Changes to a nanobody modelled against a MaoC family dehydratase

Target, a MaoC family dehydratase from Lichenihabitans (possibly one domain of it): MFFEDVVVGETVQFGSHLFTAEEIVAFASRYDPQSFHMDEEAARTGPFGRLAASGWHTAAIWMKLNVAARQAEEGSGPMQVGPSPGFKSLKWIVPVFAGDTLSFASCVTGKRVTSKPDWGLVFSHCTGHKADGTVAFSFEGCVLWRRRPAADLTVSDLRIPSGS

Starting nanobody, numbered sequentially along the chain: QVQLVESGGGLVQAGGSLRLSCGASGTDFGPSESGWYRQASGKQRELVASILGPSKINYADSVKGRFTISRDNAKNTVYLQMNSLKPEDTAVYYCKAQIQEGTLFKSYWGQGTQVTVSS

All structures and binding outcomes here are computed predictions, and none comes from an experiment.

Step 1. The starting design, as the first parent, received P31A in CDR1 and Q98N in CDR3. P31 had no lasting target contact, while Q98 rested against the target's strand residues V12 and Q13 and hydrogen-bonded to the Q13 backbone. The pair was predicted to be deleterious, and no reliable binding mode emerged. The shorter asparagine may have fallen short of that backbone.

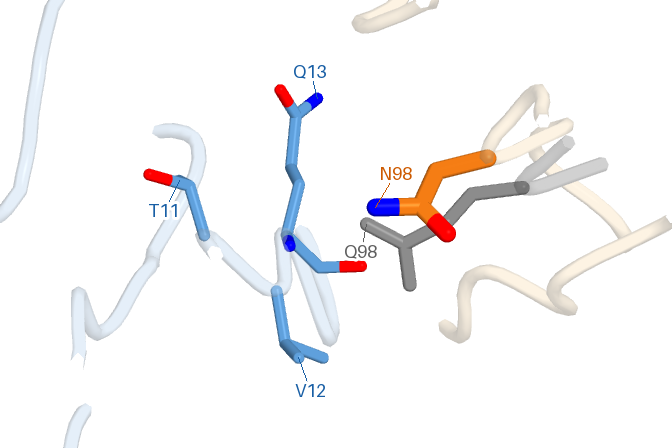
Q98N beside target T11, V12 and Q13, with the old side chain in gray, the new one in orange and the target's residues in blue. In every panel, a dashed line is a polar contact in that particular model; the discussion ignores those that don't recur across predictions.

Step 2. Q98V was combined with F105M. In CDR3, F105 lay across target Q13, F14 and G15, pairing its backbone with that of F14. The prediction was deleterious, with the variant's placement uncertain. Valine cannot form Q98's side-chain hydrogen bond and methionine lacks a flat ring, so either could have been responsible.

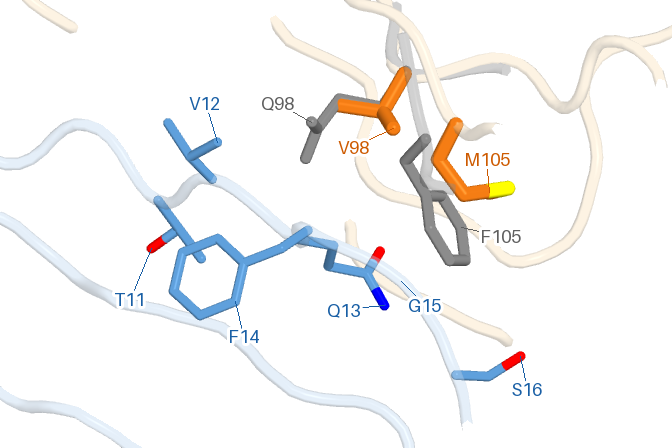
F105M and Q98V, overlaid on the earlier design's pose, with target residues T11 to S16.

Step 3. S32L replaced a CDR1 serine that only grazed target Q13. This lone substitution was predicted to be deleterious, leaving no dependable model of the complex. So slight a contact hardly explains the result, but a larger side chain may have disturbed the loop.

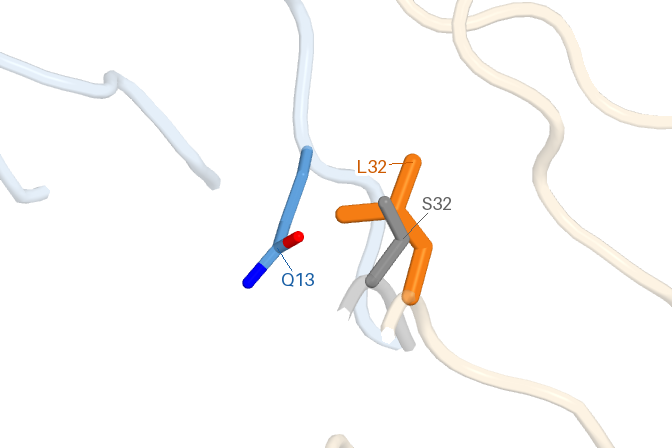
S32L near target Q13.

Step 4. Q100E and F105Y altered CDR3, where Q100 brushed target S16 and F105 covered Q13 to G15. Together they were predicted to be beneficial, and the variant became the parent. Y105 retained the packing and backbone pairing, while E100 had no steady partner in this model. The contacts did not explain the gain or show which substitution supplied it.

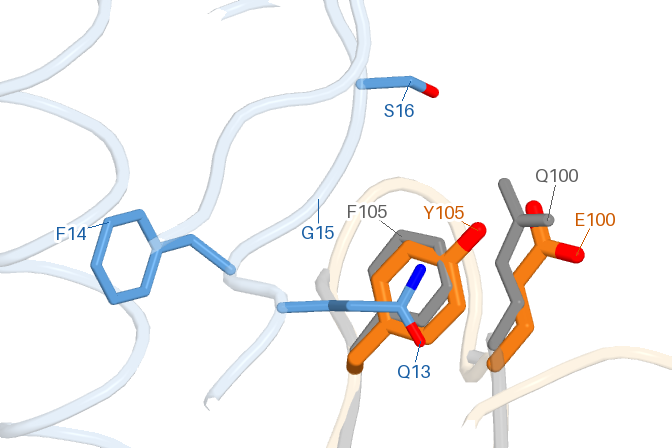
F105Y and Q100E with target Q13, F14, G15 and S16.

Step 5. E33Y changed a CDR1 glutamate whose backbone hydrogen-bonded to target Q13. It was predicted to be strongly beneficial and was carried forward. Y33 kept that bond and settled against target E10 and T11. Binder Y37 gained a hydrogen bond to E10 and Q98 one to the T11 backbone, although framework Q44 lost its bond to target K111. Removing a negative charge near the acidic E10 plausibly helped.

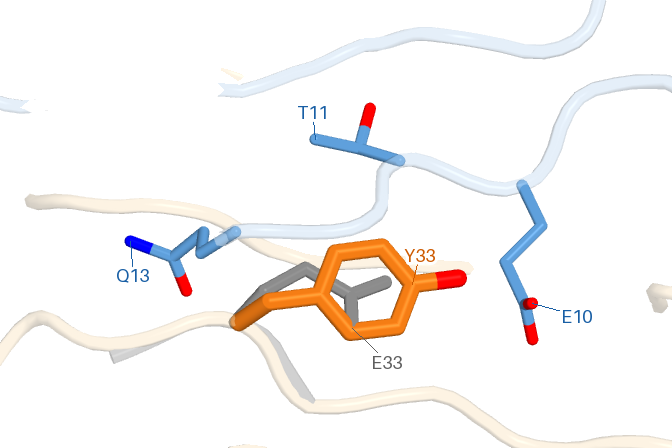
E33Y with target E10, T11 and Q13.

Step 6. Y33L, L52I and L104M came together. Y33 lay against target E10 and T11, L52 in CDR2 skimmed T11 and Q13, and L104 in CDR3 touched A68 on a target helix. The set was predicted to be strongly deleterious. With no trustworthy pose and changes in every CDR, the cause could not be located.

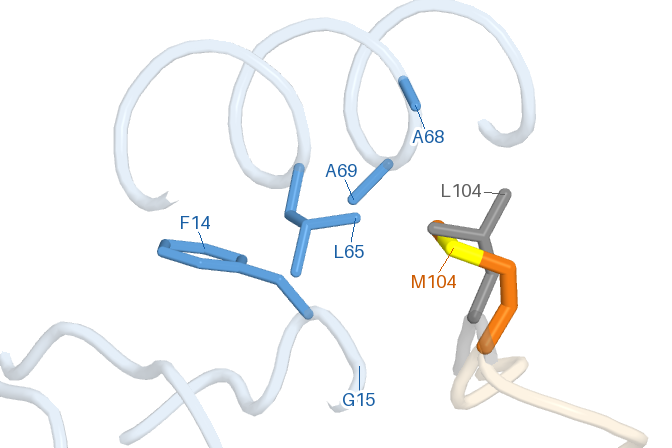
L104M with target F14, G15, L65, A68 and A69.

Step 7. P31G, at a position without regular target contact, accompanied Y33Q, at the residue covering target E10 and T11. The predicted effect was neutral, so the parent stayed. Q33 hydrogen-bonded to the T11 backbone, and binder Q44 regained target K111. Unless G31 was compensating, an uncharged polar residue could apparently stand in for the ring, consistent with charge removal mattering in step 5.

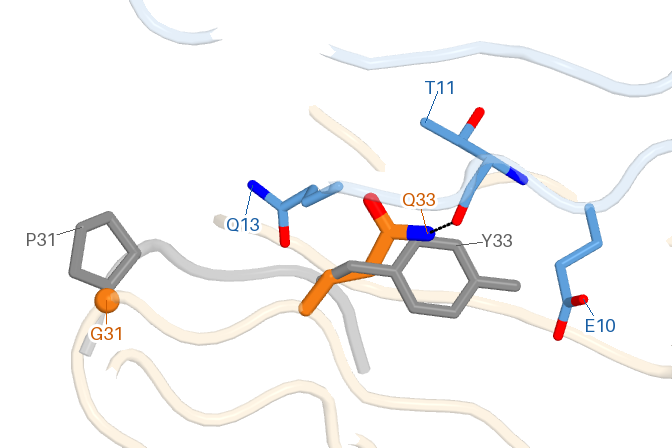
Y33Q and P31G with target E10, T11 and Q13.

Step 8. T103Y and S107V were made in CDR3. T103 paired backbones with target S16, and S107 hydrogen-bonded to the target's helical E73 through both side chain and backbone. This combination was predicted to be strongly deleterious. Y103 kept the pairing and reached target L65, but V107 merely leaned on E73. Trading hydrogen bonds for a nonpolar group beside a carboxylate may have been costly, though Y103 could share the blame.

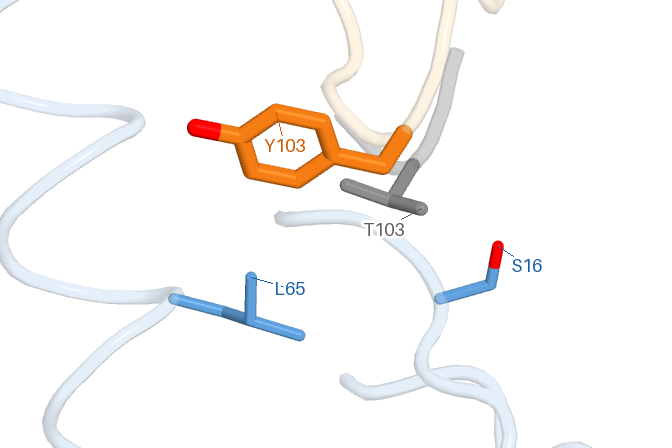
T103Y with target S16 and L65.

Step 9. S32Y was joined by Q98T. S32 scarcely met target Q13, whereas Q98 hydrogen-bonded to the backbone of both T11 and Q13. A strongly deleterious effect was predicted. Y32 and T98 each rested on Q13, but position 98 lost its hydrogen bonds and its contact with V12. Threonine was probably too short, and bulk at 32 may have added to the harm.

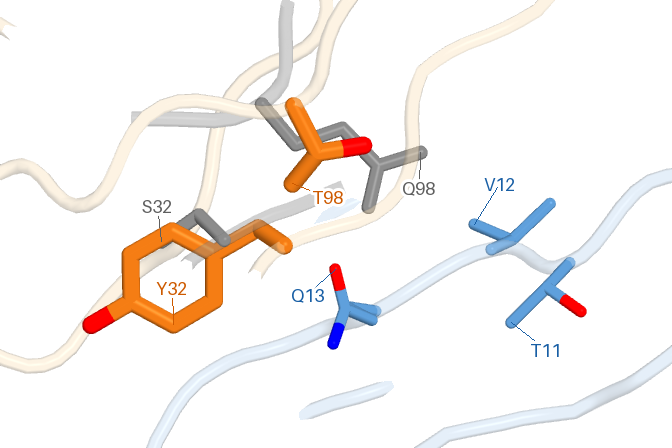
Q98T and S32Y with target T11, V12 and Q13.

Step 10. Q98S, E100Y and Y105T reworked CDR3. In this parent, Q98 bonded to the target strand's backbone, E100 hydrogen-bonded to target S16, and Y105 spanned Q13 to G15. The trio was predicted to be strongly deleterious. Y100 contacted Q13, G15 and S16, and T105 added hydrogen bonds to the strand but left G15. S98 hardly reached Q13. The new contacts seemingly could not make up for the missing glutamine and ring.

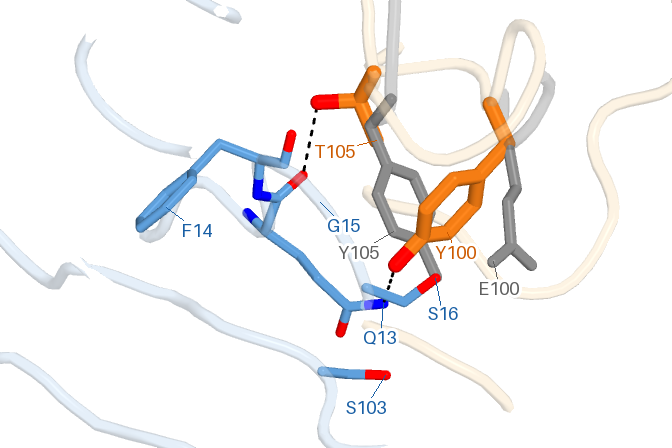
Y105T and E100Y with target Q13, F14, G15, S16 and S103.

Step 11. S32K was paired with Y105F, changing the serine at the fringe of target Q13 and the ring over Q13 to G15. The outcome was predicted to be strongly deleterious, and the binder could not be placed reliably. Since F105 had sat on this strand in the starting design, K32 was the likelier cause of the lost pose.

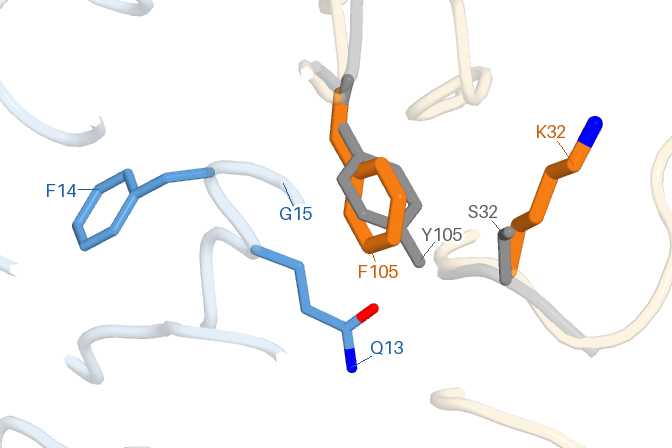
Y105F and S32K with target Q13, F14 and G15.

Step 12. Y33W, Y105W and K106S replaced both tyrosines lying along the target strand, plus a CDR3 lysine in glancing contact with target E73. They were predicted to be strongly deleterious, yielding no credible complex. Tryptophan may have been too large at either site, but no substitution was tested separately.

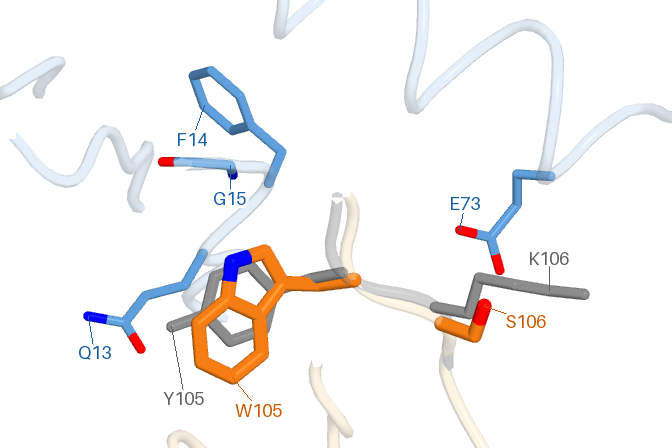
Y105W and K106S with target Q13, F14, G15 and E73.

Step 13. S32R and Y105L again changed the residues beside target Q13 and over Q13 to G15. The prediction was strongly deleterious, and the binding mode was unresolved. Crowding at 32, loss of the flat ring at 105, or both could account for it.

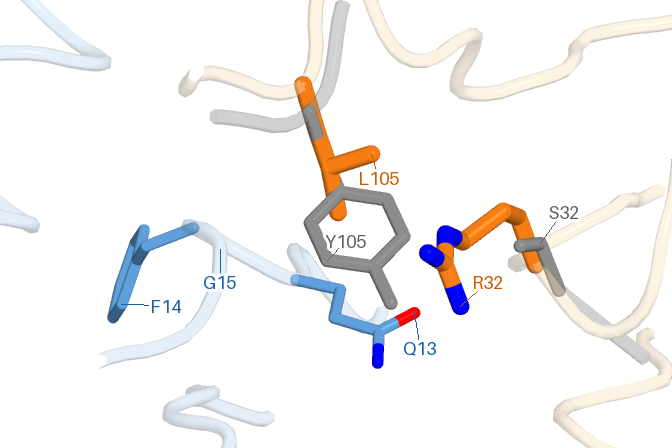
Y105L and S32R with target Q13, F14 and G15.

Step 14. S107R alone replaced the serine hydrogen-bonded to target E73. It was predicted to be neutral and was not kept. R107 lay along E73, formed a salt bridge with it and reached the target's Q13 backbone. These gains may only have offset the lost serine bonds and the cost of ordering a flexible side chain.

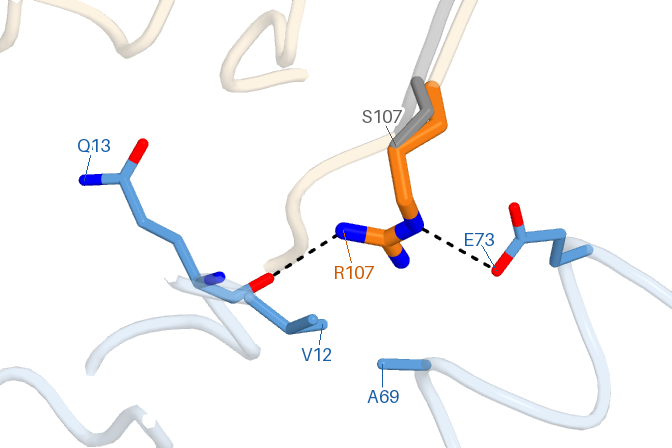
S107R with target V12, Q13, A69 and E73.

Step 15. S32H and L104S changed the serine near target Q13 and the leucine against target A68. The two were predicted to be strongly deleterious, with no convincing pose. Serine would give up a nonpolar contact with the helix, but enlarging position 32 had already been harmful by itself in step 3.

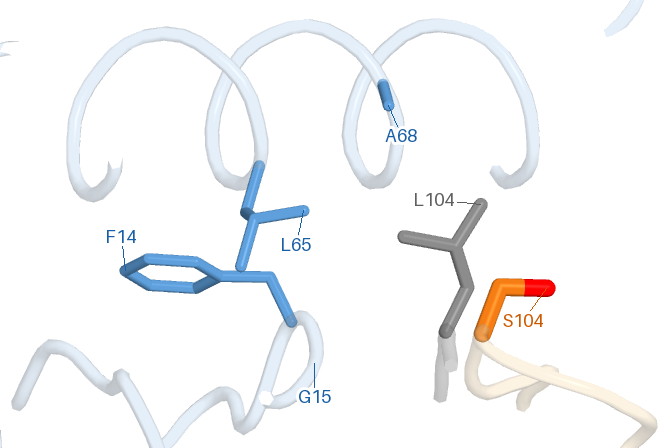
L104S with target F14, G15, L65 and A68.

Step 16. Y33P and Q98N involved residues that both hydrogen-bonded to target Q13, Y33 through its backbone and Q98 through its side chain. This pairing was predicted to be strongly deleterious, and the model found no secure placement. Proline lacks a backbone NH and restricts loop shape, while asparagine again shortened position 98, so either might have undone the fit.

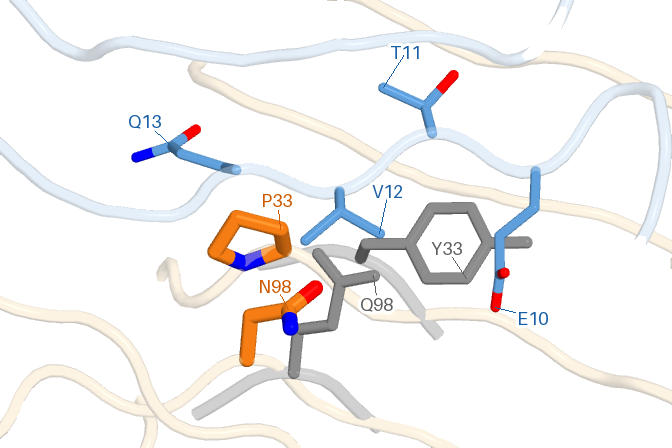
Q98N and Y33P with target E10, T11, V12 and Q13.

Step 17. F29L and P31G, at CDR1 positions without persistent target contact, accompanied S107Y, at the serine bonded to target E73. The set was predicted to be beneficial and was adopted. The pose shifted, and Y107 nestled against target V12, A69 and E73 while hydrogen-bonding to the Q13 backbone. Binder Y33 lost its bond to Q13, Q44 regained target K111, and L29 and G31 stayed clear of the target. A ring bridging strand and helix was a plausible source of the gain, although the CDR1 changes may have contributed.

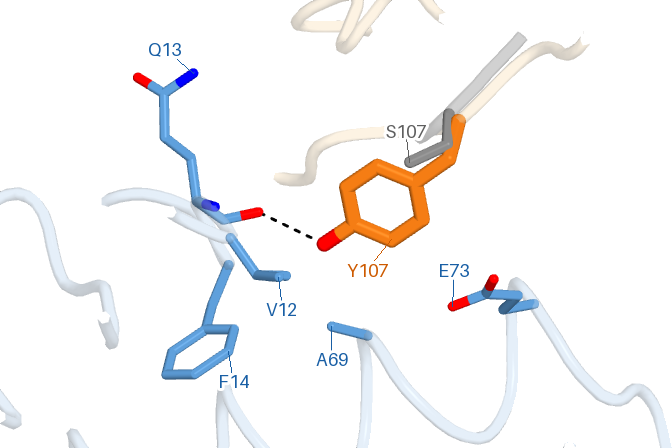
S107Y with target V12, Q13, F14, A69 and E73.

The step 17 variant was the best overall, carrying F29L, P31G, E33Y, Q100E, F105Y and S107Y. It was predicted to be far better than the start, with moderate confidence in the modelled interface.

Final nanobody: QVQLVESGGGLVQAGGSLRLSCGASGTDLGGSYSGWYRQASGKQRELVASILGPSKINYADSVKGRFTISRDNAKNTVYLQMNSLKPEDTAVYYCKAQIEEGTLYKYYWGQGTQVTVSS

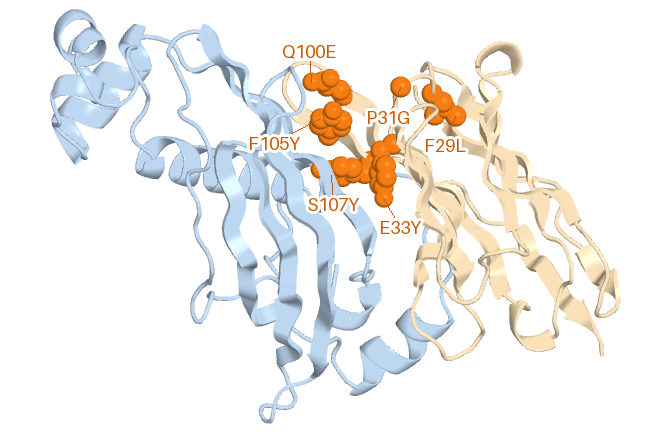
The whole final complex, with the target in pale blue, the binder in pale orange and side chains that differ from the start as orange spheres.

The predictions favored a binder that followed the target strand from E10 to S16, satisfying its backbone and covering its surface. In CDR3, this meant glutamine at 98 to reach the T11 and Q13 backbone, backbone pairing from 103 and 105, and tyrosine at 105 over Q13 to G15. Toward the target helix, the best design used leucine at 104 against A68 and tyrosine at 107 between V12, A69 and E73. In CDR1, an uncharged residue able to hydrogen-bond, tyrosine or perhaps glutamine, suited position 33. Binder Y37 and K96 met target E10 with a hydrogen bond and a salt bridge, and framework Q44, R45 and Y94 extended the interface, though none of these was varied.

The predictions argued against glutamate at 33 and anything larger than serine at 32, and an added salt bridge at 107 brought no net gain. They also disfavored shortening Q98, replacing L104, or putting a non-aromatic residue or tryptophan at 105, with less certainty because those substitutions always came with others.